# Mutations in a minibinder against a DUF1844 protein

The target was a DUF1844 domain-containing protein from an Actinomycetes bacterium.

Target sequence: MTNIEETPQDEPFADGDEVDALRRELADADPGVVISNHCYGLFELAAVYLSEMPPRLNAAQVAIDALAALVETMGDRLGEAQVPLNEALAQLRLAWVQLSAVPSPDPKSGAATEGTSEVAPD

Starting binder sequence: EKRRKKERFLRAAMLIRLLAVIIILLASAHGGGEDRSKVLGRLAYFVVDQLEEEEEEEDAEEREER

Backbone model:
């Protein structure tokens, strides 16, 4: 009998009641679904790093590695999210490689190119 | 077990995250060189496709009235 539809309070962050509601939602949710949401958070983090100018390739790789580790470890426990998360991981890896190959036009002099020669190690 | 509203809440949180990613990628794609803009744009289109798939799942559930 805990499937209460909408809480009586519409204020999303006015009091501490929202924190208690979120805690109960997480505790009752399927762990695979909860973890898949975190995986999308890592995708977001990697996209943020890749979107910076210049791209933060080392930081993006950290987020990509974390996402890969979760997806591999969870496997089919991600349920329906397994396939989309693997596709997202592939898209991040592709974007990382493509951005590492783009010449940096450097509007500002800088060592913003730390760790940028990863395109094709023989 | 009926995980009716709990899964809807988590799905909504995921959709909001995907929307935020689209906004970030599009806002960033107007800077830098053209090669960078193409890569970020492709990521943004990938995320748009993910959103459309999630909306289609919601429409199918509404068609069934539950």

All structures and outcomes here were predicted by computation, and none was tested experimentally.

## Mutant 1: F9L and F46A

Combining F9L in the binder's first helix with F46A in its second was computed to be strongly unfavorable, so the starting design remained the parent sequence. The mutant had no reliable placement on the target. F9 had made no persistent contact, whereas F46 had rested against target F43, E87, A88 and Q91. Removing that ring was the likelier cause, although the mutations were not tested separately.

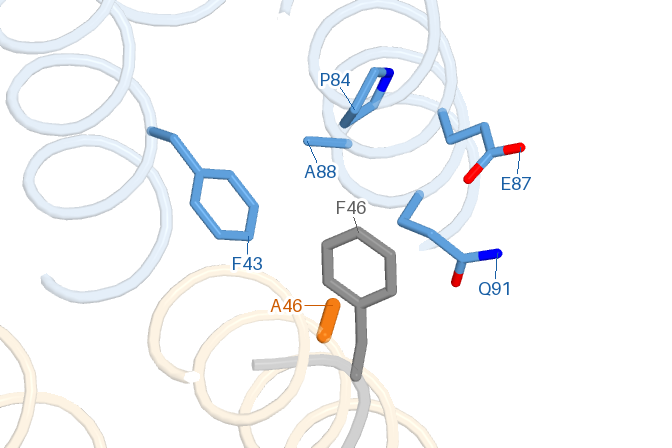
F46A is shown near target F43, P84, E87, A88 and Q91, with the old side chain gray, the new one orange and target residues blue. In every panel, a dashed line is a polar contact in that particular model; the text follows the consensus of the predictions, so the two can differ.

## Mutant 2: A20R

A20R, in the first helix, was computed to be favorable and entered the parent sequence. Alanine had only grazed target E44, but the long, positively charged arginine formed a salt bridge with it, which probably explained the gain. Binder R17 also gained contact with target Y40, and target F43 exchanged its contact with binder F46 for one with V21.

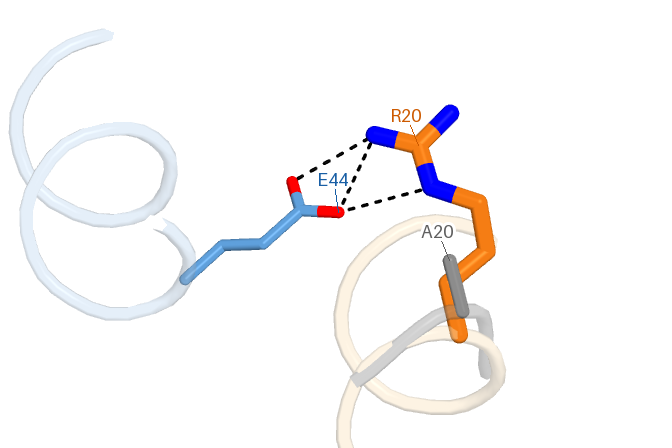
A20R is shown beside target E44.

## Mutant 3: R17H and F46V

The pairing of R17H and F46V was computed to be highly unfavorable and was discarded. No dependable binding mode emerged. R17 had lain along target Y40, G41 and E44, forming a salt bridge with the last, and F46 had covered target E87, A88 and Q91. Both replacements were shorter, so lost packing on either binder helix could have been responsible.

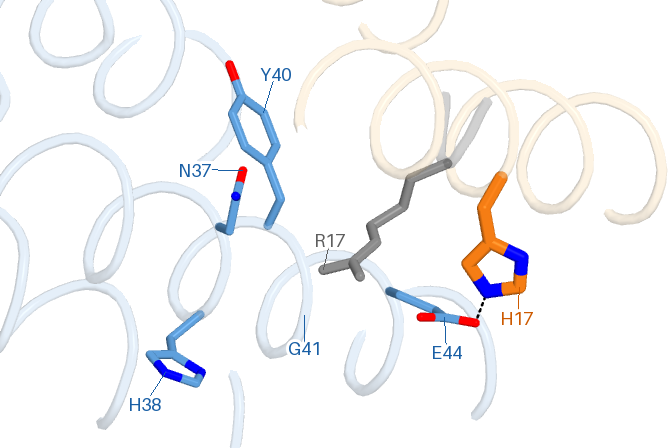
R17H is shown with target N37, H38, Y40, G41 and E44.

## Mutant 4: V21Y and I24K

V21Y with I24K, both in the first helix, was computed to be very unfavorable, leaving the parent sequence unchanged. The binder's position became uncertain. V21 had fitted against target F43 and E44, and I24 against target V48. Tyrosine may have been too bulky for the first site, or lysine's charge poorly suited to the nonpolar second.

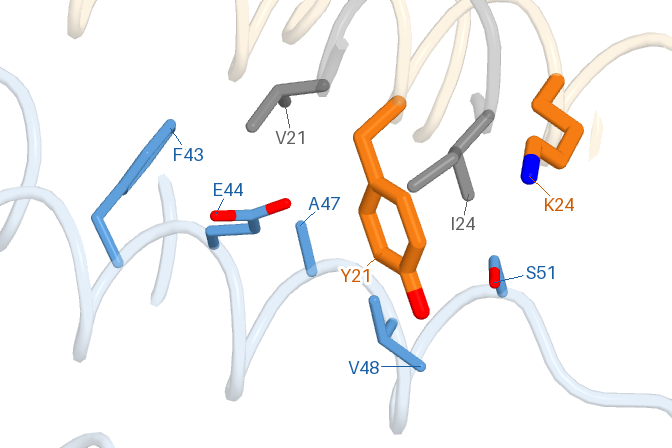
V21Y and I24K are overlaid on the parent's pose, near target F43, E44, A47, V48 and S51.

## Mutant 5: R17F, R36Q and L40W

Together, R17F, R36Q and L40W were computed to be strongly unfavorable and were dropped. The complex could not be modelled with confidence. In the second helix, R36 had hydrogen-bonded to the backbone of target S51 and leaned on M53 and L99, while binder L40 also touched S51. Glutamine's shorter reach, tryptophan's bulk or the change to R17's contacts around target E44 might each have contributed.

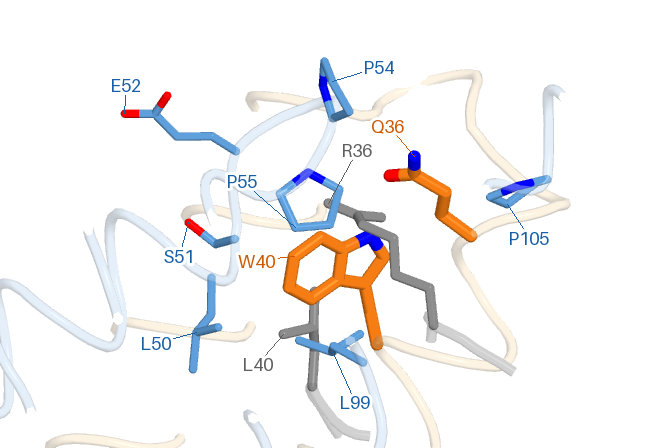
R36Q and L40W are shown among target L50, S51, E52, P54, P55, L99 and P105.

## Mutant 6: K6A

Trimming the first helix with K6A was computed to be favorable, and this mutant became the parent sequence. Lysine had touched target D28, whereas alanine nestled against target E25 and A29. A small side chain that supports helix formation may have fitted better here, even among acidic neighbors. The gain came despite binder V21 losing contact with target F43, and binder R42 losing its hydrogen bond to target Q98.

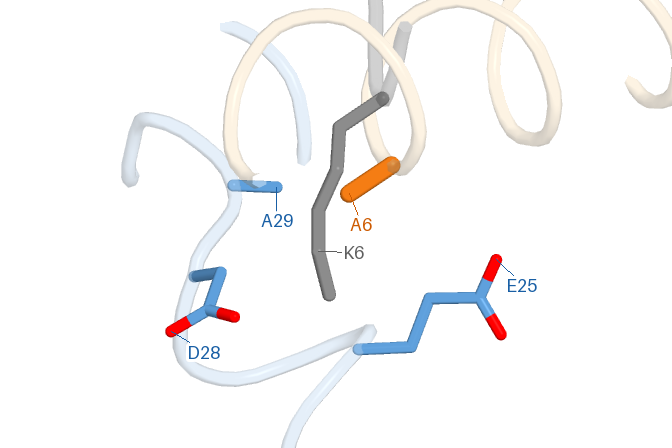
K6A is shown with target E25, D28 and A29.

## Mutant 7: R17L and E53R

R17L plus E53R was computed to be favorable, and both were carried forward. L17 gave up the salt bridge to target E44 but still packed against it and Y40, so position 17 evidently did not require a charge. In the second helix, E53 had lacked a lasting partner, while R53 formed a salt bridge with target E87.

Elsewhere, binder V21 regained target F43, binder R42 hydrogen-bonded to target Q91 and touched L94, and binder R11 lost a salt bridge to target E80. Neither mutation could be credited alone.

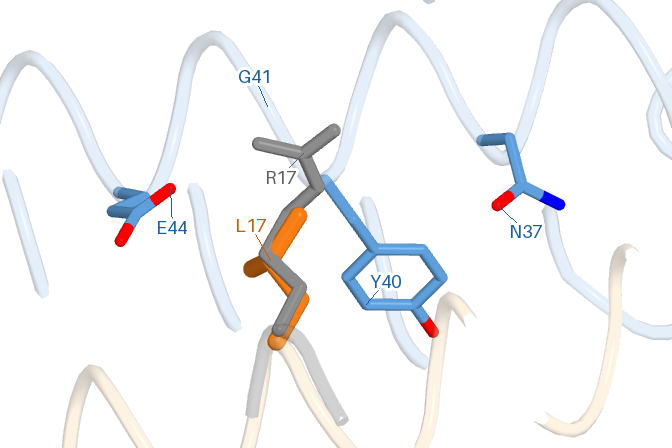
R17L is shown against target N37, Y40, G41 and E44.

## Mutant 8: K5N, G32Y and D35L

The combination of K5N, G32Y and D35L was computed to be highly unfavorable and was set aside. It yielded no trustworthy arrangement of the two proteins. K5 had only brushed target E25, G32 had skimmed target M53, and D35 had rested on target V102. These contacts did little to explain the result, though replacing a flexible glycine might have strained the loop between the binder's helices.

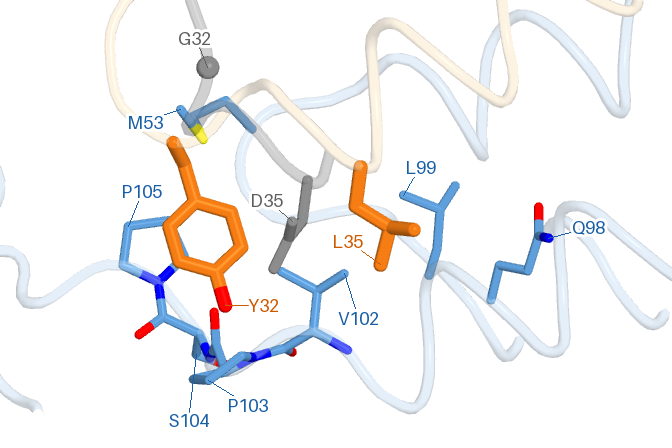
G32Y and D35L are overlaid on the parent's pose, near target M53, Q98, L99 and V102 through P105.

## Mutant 9: K2Y and L40Y

K2Y with L40Y was computed to be strongly unfavorable, and the parent sequence stood. Position 2 had no regular target contact before or after. Y40 of the binder kept leucine's contact with target S51, reached L99 and hydrogen-bonded to the backbone of L50.

However, the binder shifted. Its R36 lost the bond to the target S51 backbone, A6 left target E25, and L17 left target E44. The larger ring probably gained local contacts at the expense of the overall fit.

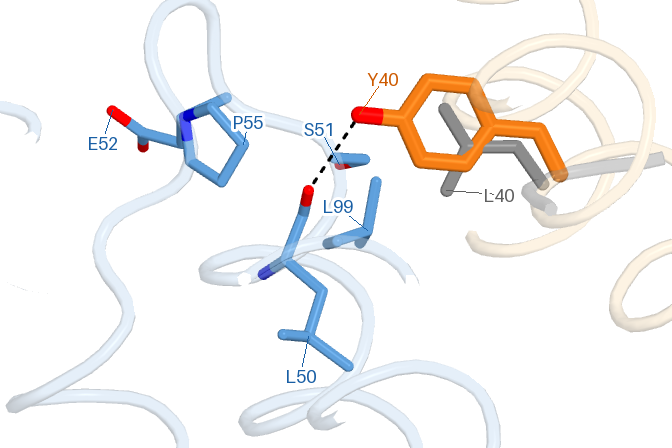
L40Y is shown with target L50, S51, E52, P55 and L99.

## Mutant 10: G31K, V39I and F46Y

G31K, V39I and F46Y were together computed to be about neutral and were not retained. Position 31, in the loop, still hardly reached target M53, and I39 met target A95, Q98 and L99 as valine had. Y46 preserved the ring's packing and added hydrogen bonds to the backbone of target P84 and A88, while binder S28 bonded to the target S51 backbone. The extra bonds brought no clear benefit, perhaps because polar groups must shed water to form them.

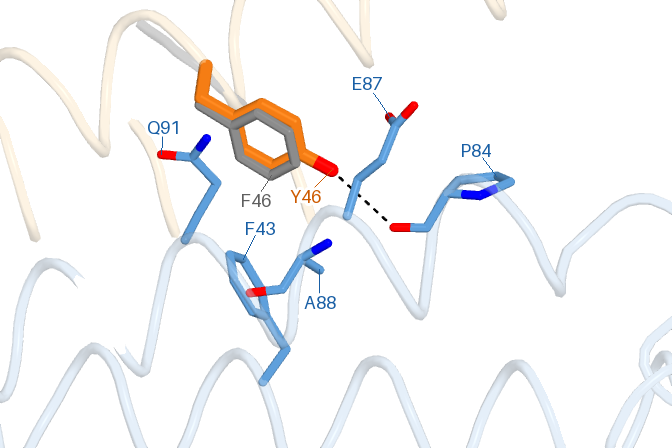
F46Y is shown with target F43, P84, E87, A88 and Q91.

## Mutant 11: K2R, E7N and L10F

In the first helix, K2R, E7N and L10F were jointly computed to be favorable, giving a new parent sequence. R2 only grazed target D28. Where E7 had made slight contact with target D30 and V33, N7 packed against both and hydrogen-bonded to the side chain and backbone of D30. F10 lost leucine's contact with target V33, kept V34 and N37, and reached E25, L26 and A29.

Binder R3 also gained a salt bridge with target D30, and binder A6 touched target D28. Removing a negative charge near D30 and filling more space at position 10 were both plausible contributors.

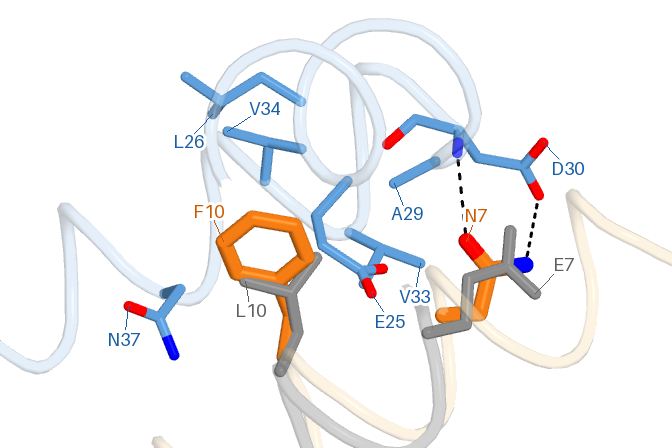
L10F and E7N are shown among target E25, L26, A29, D30, V33, V34 and N37.

## Mutant 12: R36A

R36A alone was computed to be very unfavorable and was rejected. No credible docked structure remained. Alanine could neither donate arginine's side-chain hydrogen bond to the target S51 backbone nor span M53 and L99. This single mutation suggested that R36 anchored the start of the second helix.

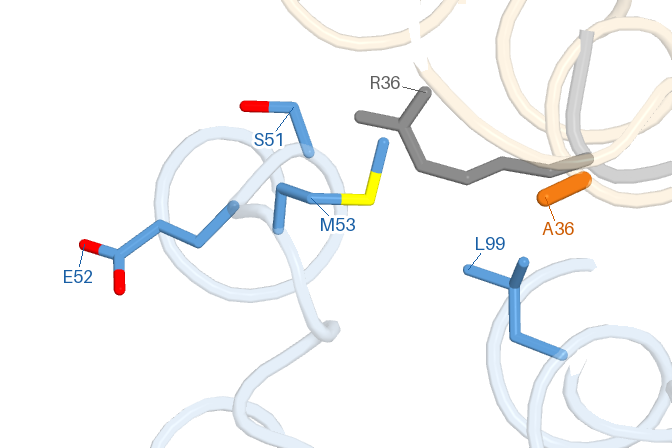
R36A is shown near target S51, E52, M53 and L99.

## Mutant 13: E54Y

E54Y, in the second helix, was computed to make little difference and was left out. Glutamate had scarcely met target P84, whereas tyrosine packed against P84 and hydrogen-bonded to target Y40. Binder Q50 also gained contacts with both. Why these additions did not help was unclear.

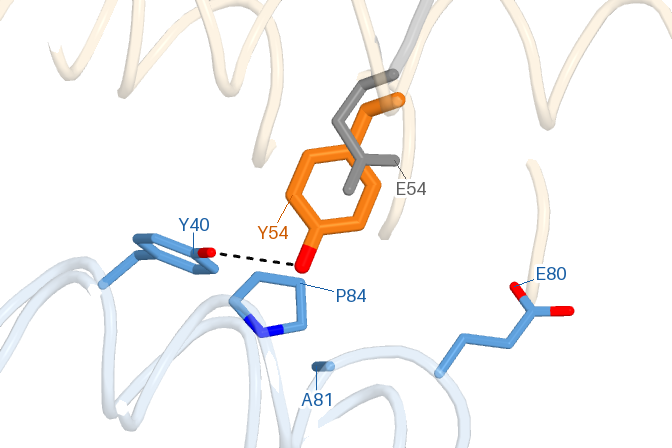
E54Y is shown with target Y40, E80, A81 and P84.

## Mutant 14: A13R and M14I

A13R with M14I was computed to be roughly neutral, so the parent sequence was kept. Alanine had brushed target N37, and arginine only brushed N37 and L22. I14 maintained methionine's packing on target Y40 and added N37, suggesting that either nonpolar side chain could serve at this first-helix site.

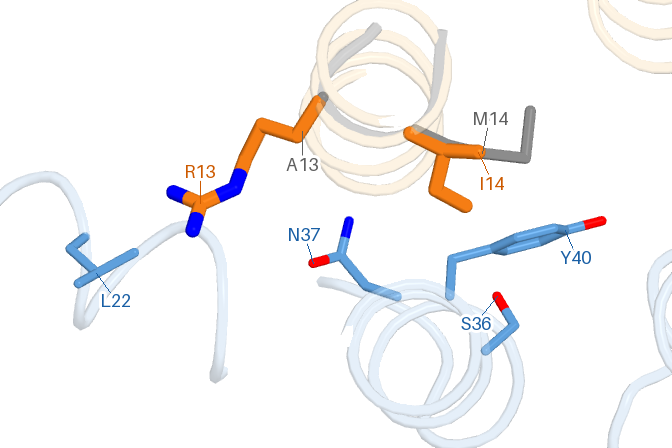
M14I and A13R are shown near target L22, S36, N37 and Y40.

## Mutant 15: F9A and M14I

Pairing F9A with M14I was computed to be strongly unfavorable, and neither was adopted. The binder had no convincing placement. In the parent sequence, F9 now lay against target E25, and M14 against target Y40. Because M14I had been tolerated in mutant 14, suspicion fell on the loss of the F9 ring, which may have supported the interface or the binder's own fold.

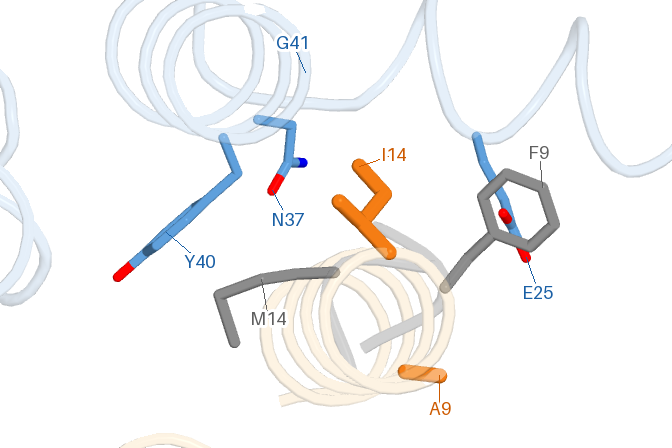
M14I and F9A are shown with target E25, N37, Y40 and G41.

## Mutant 16: N7E, L18P and R36Y

N7E, L18P and R36Y were computed to be highly unfavorable as a set and went no further. The predicted complex was unreliable. N7E returned a negative charge to the site that bonded with target D30, L18P put a helix-breaking proline where leucine had met target Y40, and R36Y removed the arginine bonded to target S51. Any of these could have sufficed.

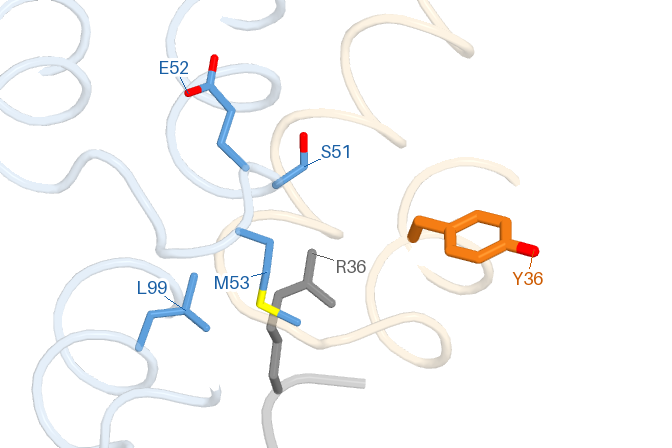
R36Y is overlaid on the parent's pose, near target S51, E52, M53 and L99.

## Mutant 17: A13R

On its own, A13R was computed to be essentially neutral and was not kept. Like alanine, arginine made only glancing contact with target N37. Unlike R20, it formed no salt bridge, which probably explained why the added charge achieved little.

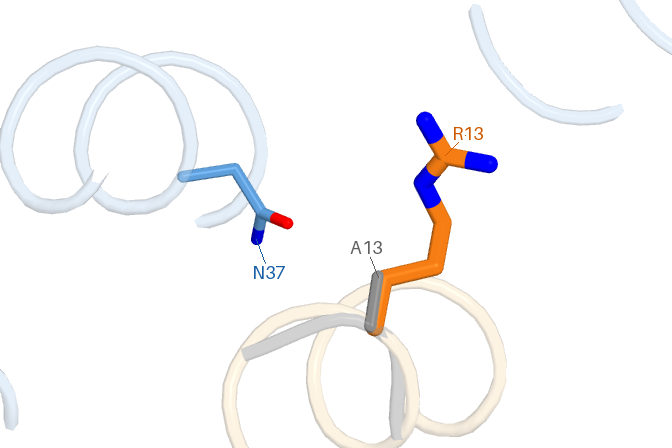
A13R is shown beside target N37.

## The resulting design

Mutant 11 was the best overall, carrying K2R, K6A, E7N, L10F, R17L, A20R and E53R. It was computed to be far more favorable than the start, with a confidently modelled interface.

Final binder sequence: ERRRKANRFFRAAMLILLLRVIIILLASAHGGGEDRSKVLGRLAYFVVDQLEREEEEEDAEEREER

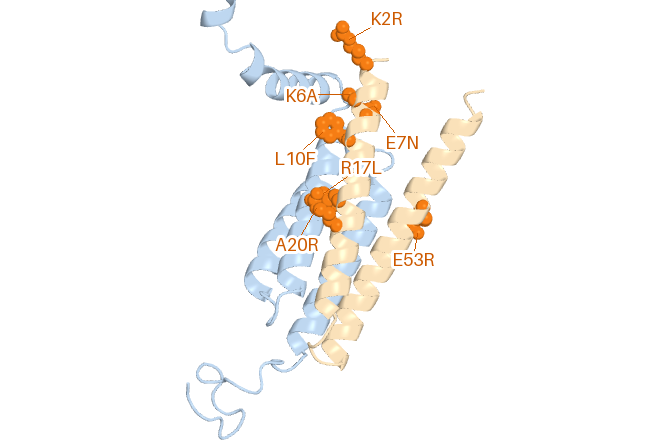
The final complex is shown with the target pale blue, the binder pale orange and the side chains that differ from the start as orange spheres.

## What the predictions favored

Along the binder's first helix, the predictions favored a small residue at 6, a neutral hydrogen-bonding residue at 7 facing target D30, and aromatic rings at 9 and 10. Medium-sized nonpolar side chains suited positions 14, 17, 18, 21 and 24, against target Y40, F43, E44 and V48. Arginine at 20 paired with target E44.

On the second helix, they favored arginine at 36 for the target S51 backbone, valine or isoleucine at 39, leucine at 40, an aromatic ring at 46, and arginine at 53 opposite target E87. The evidence was clearest for A6, R20 and R36, where single mutations isolated the effect.

The predictions argued against removing R36 and, less directly, against shrinking 9 or 46, crowding 21 or 40, charging 24, or placing proline in a helix. Extra contacts were not enough by themselves, particularly when they came with a shift of the whole binder.